Designing a minibinder against photosystem I assembly protein Ycf3

The starting design is a 64-residue, three-helix minibinder that lies against the N-terminal helical region of its target, Ycf3 from Emiliania huxleyi, and reaches onto neighbouring helices. All structures and binding outcomes here are computer predictions, not measurements.

Target: MSQKNDNFIDKTFTVLADILLKVLPATKEEKKAFSYYRYGMSAQSSGDYAEALENYYEALKLEEDPFDRSYILYNIGLIYGNNGDYSKSLDYYHQALDLNSRLPQALNNIAVIYHYQGTKSSEKKEFEVAQNNFDKAASYWKKAIRLAPNNYIEAQNWLKITGKLSETEIF

Starting binder: MKELEEALLRGPTAESYRELIGYIQADIRRLSRRVEEGADPNDMGRVRFLKVYLARARAKLAAV

Backbone model:
Amino acid sequence: MSQKNDNFIDKTFTVLADILLKVLPATKEEKKAFSYYRYGMSAQSSGDYAEALENYYEALKLEEDPFDRSYILYNIGLIYGNNGDYSKSLDYYHQALDLNSRLPQALNNIAVIYHYQGTKSSEKKEFEVAQNNFDKAASYWKKAIRLAPNNYIEAQNWLKITGKLSETEIF
Amino acid sequence: MKELEEALLRGPTAESYRELIGYIQADIRRLSRRVEEGADPNDMGRVRFLKVYLARARAKLAAV
Repeated sequence: MSQKNDNFIDKTFTVLADILLKVLPATKEEKKAFSYYRYGMSAQSSGDYAEALENYYEALKLEEDPFDRSYILYNIGLIYGNNGDYSKSLDYYHQALDLNSRLPQALNNIAVIYHYQGTKSSEKKEFEVAQNNFDKAASYWKKAIRLAPNNYIEAQNWLKITGKLSETEIF
Repeated sequence: MKELEEALLRGPTAESYRELIGYIQADIRRLSRRVEEGADPNDMGRVRFLKVYLARARAKLAAV
């Protein structure tokens, strides 16, 4: 990724967002729901995960659109994953996918968790458990790659090297 | 962009809303690609913000 391109994208979004807020102001109710989501994202970016979760839970109370709810749930899953609580992380990713099945980021992160668990089982020489976890990782990565075939290059390579990719599963 | 902002605040026209919609759509395209890359989780929220405002701009255009 070019740093110059990311700087351009960030600057154009900021300028446009400022204009949109001035010329098409949100209702009070819409502002409240969006503010909680924005504060949650800001806190998450700063590493203040407790504050991020508080704001995301408040956003969920107000947000009714299933796609918007799915994005909040995905971010909650990220926080729990970063804290090593993989059980809750998986739970929130699945909740997000229940509302929005086309969320490759959640599918990828589920796969990453299963791959990690497979690696840990392999280190303990629990090879049947490891294989089961690696198969789950492969299944979720294939779903993510189908939705975003130009992404997840490391996962694509892993699938090819381990022989878990059939000829009909083209990227 | 300053001229478009002023036009929209003072006396919006169908043309000014179409221009605004064009900018929103371009940002959605750029950010949606970056969302798929997964580098910044805040990009999903930015796309959501833009989609909400796209709908609002389209409603305003239809009312003109």

Residues belong to the binder unless marked as the target's. Leu20, Ile24, Leu31, Phe49, Leu50 and Tyr53 cover a hydrophobic surface that includes target Phe13, Leu20 and Leu24. Arg34 forms salt bridges with target Asp6 and Asp10, and Arg48 with target Glu63 and Asp68. Each variant is made from, and compared with, the best design so far, called the template.

1. What does Asp27→Glu do in helix 2, where the aspartate rests against target Leu16? Prediction: Computed binding goes down. The pose shifts, and Glu27 touches target Thr12 and Leu16 and hydrogen-bonds to the backbone of target Phe13. The longer side chain also brings its charge near target Asp10, so repulsion may contribute.

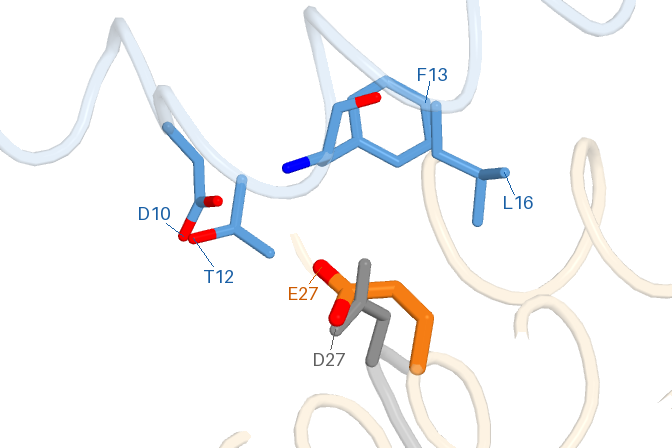
Asp27→Glu with target Asp10, Thr12, Phe13 and Leu16, showing the old side chain in gray, the new in orange and target residues in blue. Only one of the repeated predictions is pictured each time, with dashes for its possible hydrogen bonds; the discussion ignores those that don't recur across predictions.

2. Met1 touches target Val15, Leu16 and Ile19, Leu31 touches target Ile9 and Phe13, and the Val35 backbone hydrogen-bonds to target Gln105. How does Met1→Tyr/Leu31→Met/Val35→Thr fare? Prediction: It is strongly disfavored by the calculation. The binder cannot be placed reliably, so contacts offer no explanation.

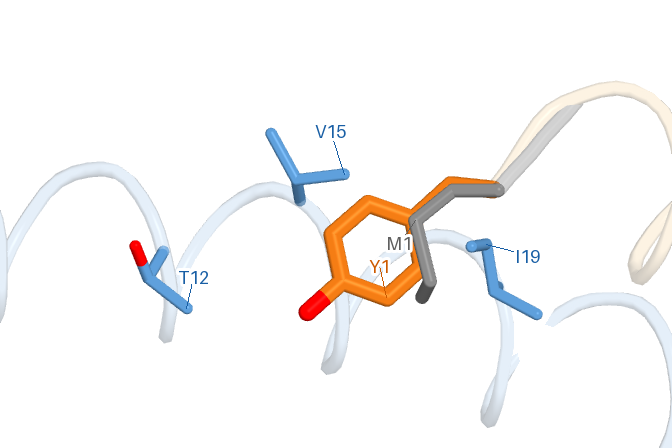
Met1→Tyr near target Thr12, Val15 and Ile19, with the old binder laid onto the new pose.

3. What follows from Leu31→Trp/Glu36→Tyr, given that Leu31 meets target Ile9 and Phe13 and the Glu36 backbone hydrogen-bonds to target Asn151? Prediction: The variant underperforms in silico. Trp31 keeps the same partners, while Tyr36 reaches target Pro104, Gln105, Leu147 and Ala148. Met1 and Tyr23 lose target Leu16, suggesting that the added bulk disturbs the fit elsewhere.

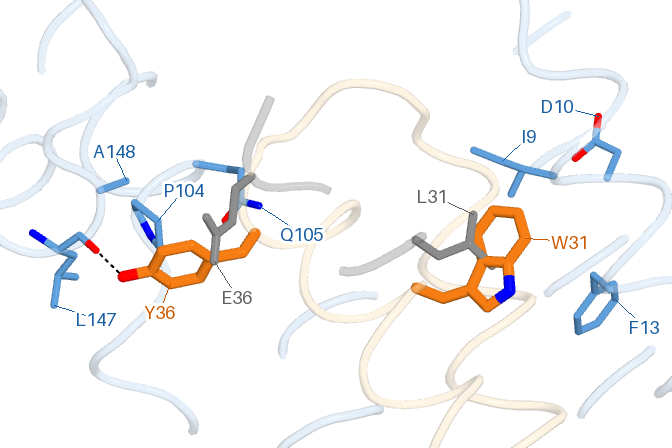
Leu31→Trp/Glu36→Tyr with target Ile9, Phe13, Pro104, Gln105, Leu147 and Ala148.

4. Asn42, early in helix 3, lies against target Met41. What is the effect of Asn42→Leu? Prediction: Computed binding goes up, and this becomes the template. Leu42 settles against target Gln44 and Ser45. The benefit may be partly indirect, since Arg30 gains a salt bridge to target Asp10 and Leu20 reaches target Leu24.

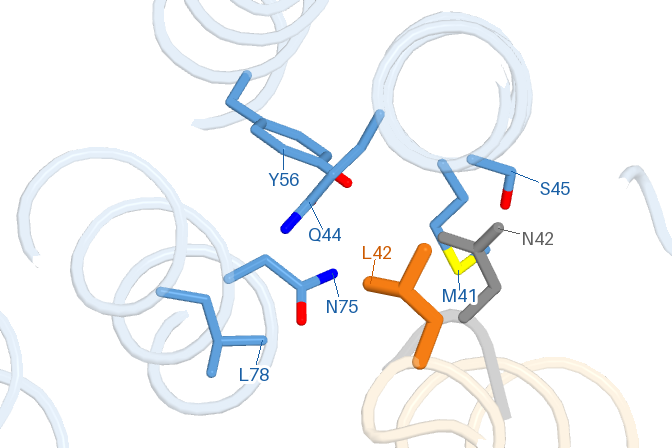
Asn42→Leu among target Met41, Gln44, Ser45 and Asn75.

5. In helix 3, the Gly45 backbone hydrogen-bonds to target Tyr37, Val52 touches target Phe34, and Tyr53 covers target Leu20, Leu24 and Phe34. What about Gly45→Lys/Val52→Arg/Tyr53→His? Prediction: The combination is predicted to be deleterious. In a shifted pose, Lys45 meets target Phe67, Arg52 pairs with target Asp68, and His53 keeps target Leu20 and Leu24. The new salt bridge may not repay the hydrophobic contact lost at target Phe34.

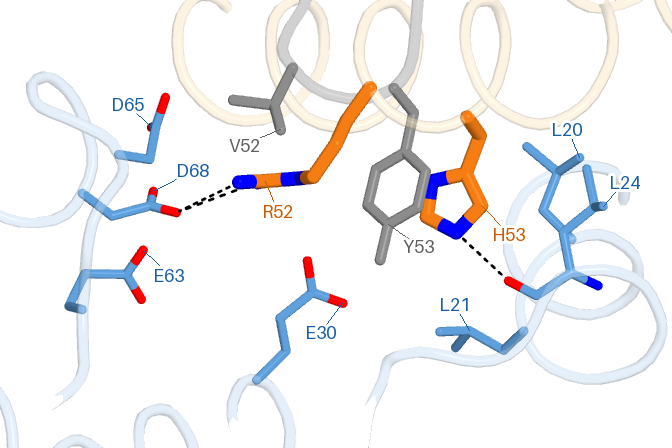
Val52→Arg/Tyr53→His with target Leu20, Leu24 and Asp68.

6. How does Gly45→Ala/Tyr53→His do, replacing the same glycine by target Tyr37 and tyrosine by target Leu20, Leu24 and Phe34? Prediction: It is less likely to bind, by the model. His53 retains those partners, but Ala45 loses the backbone hydrogen bond and only grazes its surroundings. Either that loss or the smaller, more polar ring could be responsible.

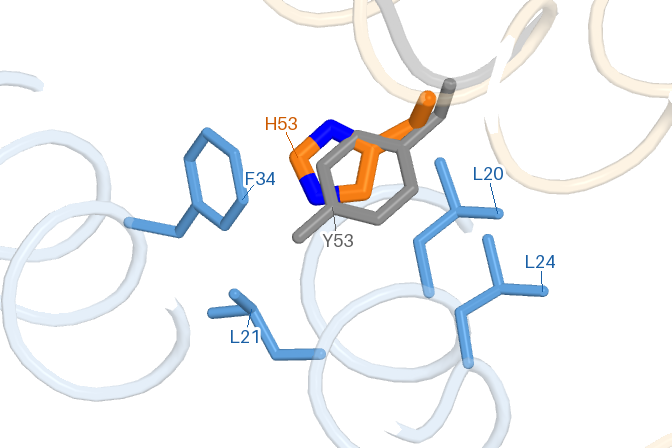
Tyr53→His against target Leu20, Leu21, Leu24 and Phe34.

7. Ala57, late in helix 3, contacts target Leu24. What does Ala57→Val change? Prediction: The calculation disfavors it. Val57 still touches target Leu24, but the binder's Leu20 no longer does. The branched side chain may crowd this spot, and valine generally suits helices less well than alanine.

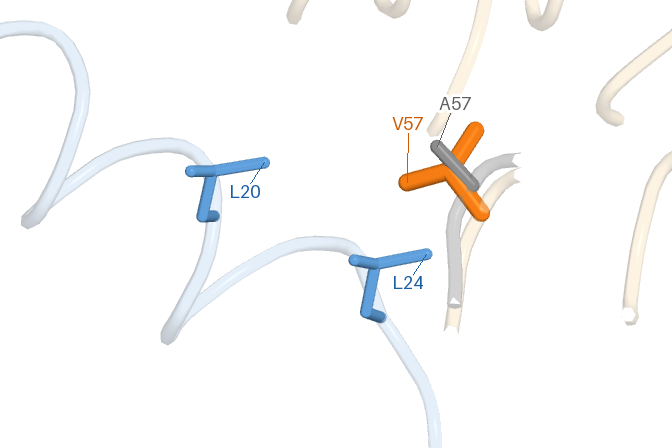
Ala57→Val beside target Leu20 and Leu24.

8. Leu20 sits on target Leu20 and Leu24, Arg30 pairs with target Asp10, and Glu36 brushes target Asn151. What comes of Leu20→Tyr/Arg30→His/Glu36→Asn? Prediction: Computed binding goes down sharply. No dependable pose emerges, so crowding by tyrosine and loss of the arginine's charge are only possible explanations.

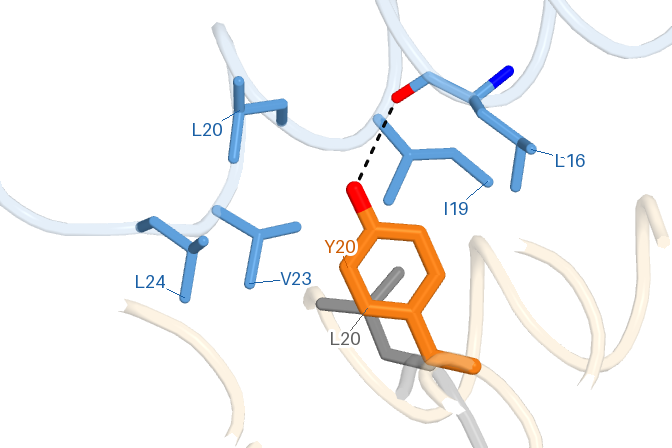
Leu20→Tyr with target Leu16, Ile19, Leu20, Val23 and Leu24.

9. In helix 3, Met44 contacts target Tyr71, Tyr74, Leu103 and Gln105, and Lys60 contacts target Pro25. How does Met44→Glu/Lys60→Ala compare? Prediction: It outperforms the template in silico, and both replacements are kept. Glu44 retains only target Gln105, Ala60 stays on target Pro25, and Tyr17 gains target Leu24. These contacts do not clearly explain the gain.

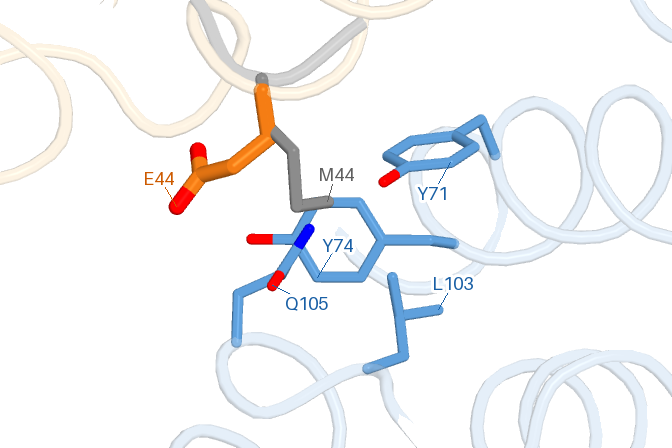
Met44→Glu with target Tyr71, Tyr74, Leu103 and Gln105.

10. What happens with Gly45→Leu alone, at the glycine whose backbone bonds to target Tyr37? Prediction: The replacement is predicted to be strongly deleterious. Leu45 presses against target Tyr37, Asp68 and Tyr71, but the hydrogen bond disappears, and Tyr17 and Leu20 leave target Leu24. Making room for a side chain probably unsettles this template's fit.

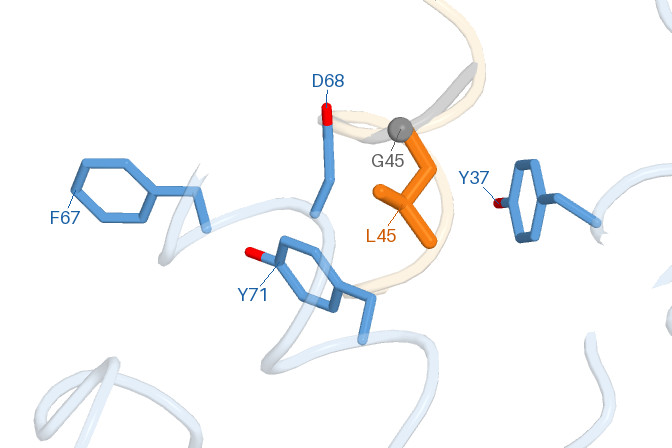
Gly45→Leu near target Tyr37, Asp68 and Tyr71, with the old binder overlaid on the new pose.

11. Asp27 touches target Leu16, and Glu44 touches target Gln105. What does Asp27→Asn/Glu44→Ala do? Prediction: The pair is favored by the calculation and enters the template. Asn27 keeps its partner, and Ala44 meets target Tyr71 as well as Gln105. Shedding two negative charges plausibly suits a site bearing several acidic residues, though neither replacement is tested alone.

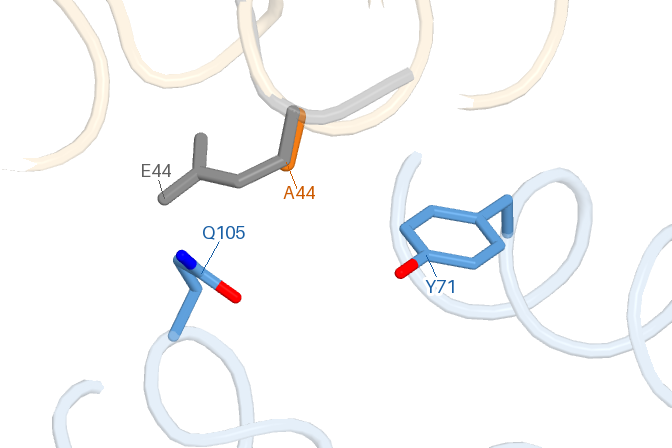
Glu44→Ala beside target Tyr71 and Gln105.

12. Gly11, in a loop, has no lasting target contact, Leu42 rests on target Gln44 and Ser45, and Gly45 bonds to target Tyr37. What about Gly11→Asn/Leu42→Asn/Gly45→Arg? Prediction: The set is predicted to be neutral, and the template stays. Asn11 remains free, Asn42 hydrogen-bonds to target Tyr37 and Asn75, and Arg45 forms salt bridges with target Glu63 and Asp68. Losses elsewhere, including the Pro41 backbone bond to target Tyr74, may offset these gains.

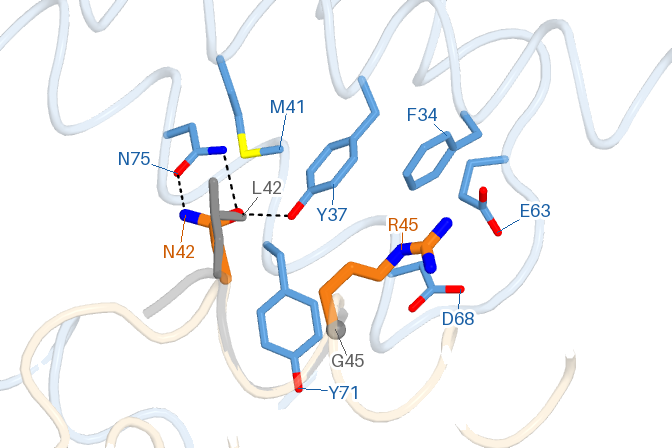
Leu42→Asn/Gly45→Arg with target Tyr37, Glu63, Asp68 and Asn75, the old binder laid onto the new pose.

13. How does Gly45→Arg fare by itself, again replacing the glycine bonded to target Tyr37? Prediction: It is far less likely to bind, by the model. Arg45 makes the same salt bridges, but the pose shifts and Arg34 loses its pairing with target Asp6 and its contact with target Ile9. Since position 11 makes no steady contact, Asn42 probably helped accommodate the arginine in variant 12.

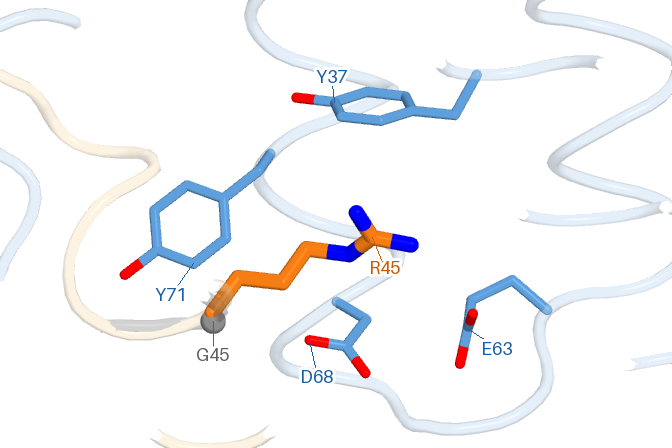
Gly45→Arg among target Tyr37, Glu63, Asp68 and Tyr71, with the old binder superimposed on the new pose.

14. Gly38 ends helix 2 without a regular partner, Ala39 in the following loop grazes target Asp6, and Leu42 touches target Gln44 and Ser45. What results from Gly38→Asn/Ala39→Gln/Leu42→Asn? Prediction: The set is predicted to be beneficial and is carried forward. Asn38 makes only faint contact. Gln39 lies against target Pro104, Ala148 and Tyr152 and hydrogen-bonds to target Asn151, while Asn42 bonds to target Tyr37 and Asn75. These amides seem well matched to their polar partners, although their contributions cannot be separated.

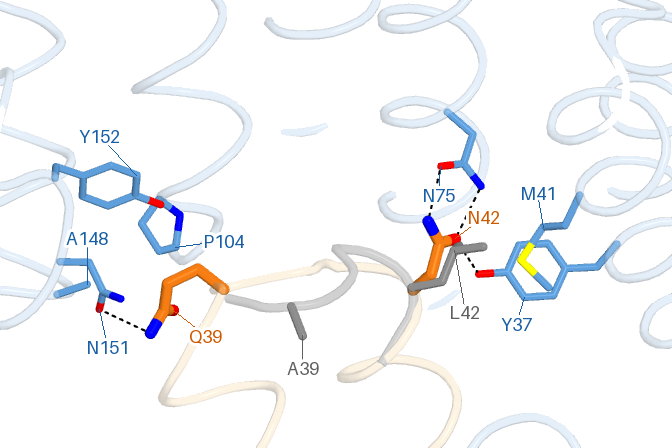
Ala39→Gln/Leu42→Asn with target Tyr37, Asn75, Pro104, Asn151 and Tyr152, the old binder laid onto the new pose.

15. Arg34 pairs with target Asp6 and Asp10 and touches target Ile9, while Gln39 bonds to target Asn151. What does Arg34→Lys/Gln39→Tyr do? Prediction: It underperforms in silico by a wide margin. Lys34 keeps only target Asp10, and Tyr39 meets target Pro104 and Gln105 but loses target Asn151. Lysine preserves the charge yet probably cannot engage as many partners as arginine's broad guanidinium group, and the tyrosine may share the blame.

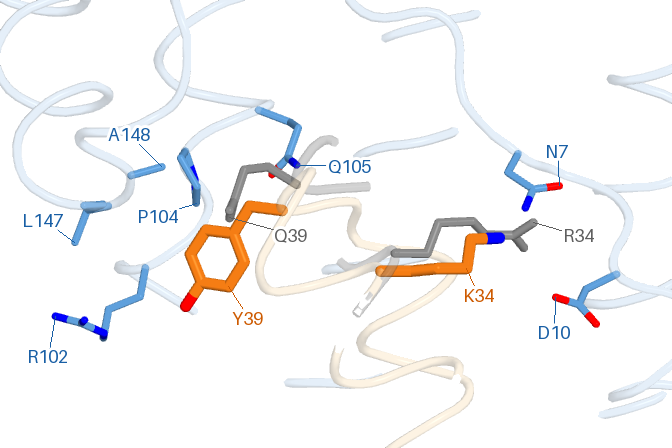
Arg34→Lys/Gln39→Tyr with target Asp10, Pro104 and Gln105.

16. Asn27 hydrogen-bonds to target Thr12, Gln39 bonds to target Asn151, and Gly45 now just brushes target Tyr71. How does Asn27→Glu/Gln39→Tyr/Gly45→Arg compare? Prediction: Computed binding is about unchanged, so the template stands. Glu27 again approaches target Asp10, Tyr39 covers target Pro104, Ala148 and Asn151, and Arg45 pairs with target Glu63. Attraction and repulsion may balance, and Arg45 is again tolerated alongside Asn42.

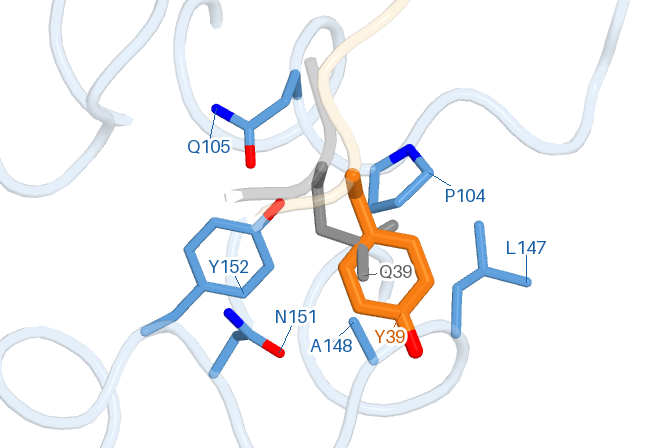
Gln39→Tyr near target Pro104, Ala148, Asn151 and Tyr152.

The best design overall is variant 14, with a confidently modelled interface and much better predicted binding than the start. Its net replacements are Asp27→Asn/Gly38→Asn/Ala39→Gln/Met44→Ala/Lys60→Ala, with position 42 back at asparagine.

Final binder: MKELEEALLRGPTAESYRELIGYIQANIRRLSRRVEENQDPNDAGRVRFLKVYLARARAALAAV

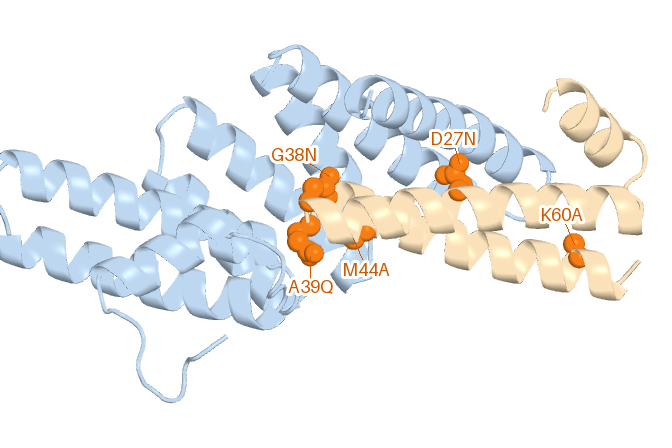
The final complex, with the target pale blue, the binder pale orange and side chains that differ from the start as orange spheres.

Against Ycf3, the predictions favor a hydrophobic face of Leu20, Ile24, Leu31, Phe49, Leu50 and Tyr53 covering the target from Ile9 to Leu24, with alanine preferred over valine at 57. Around it, arginines meet acidic groups: Arg34 at target Asp6 and Asp10, Arg46 at target Asp10, Arg48 at target Asp65 and Asp68, and Arg56 at target Glu30. The favored design has neutral, hydrogen-bonding amides at 27, 39 and 42 and alanines at 44 and 60. These were assessed in combinations, and leucine at 42 was favored in the starting context.

The predictions disfavor lengthening Asp27 to glutamate near target Asp10, as well as the combinations that replace Leu20, Leu31, Arg34 or Tyr53. Glycine is the safest choice at 45: every variant adding a side chain there underperforms with Leu42, and those pairing arginine with Asn42 only break even, despite new salt bridges.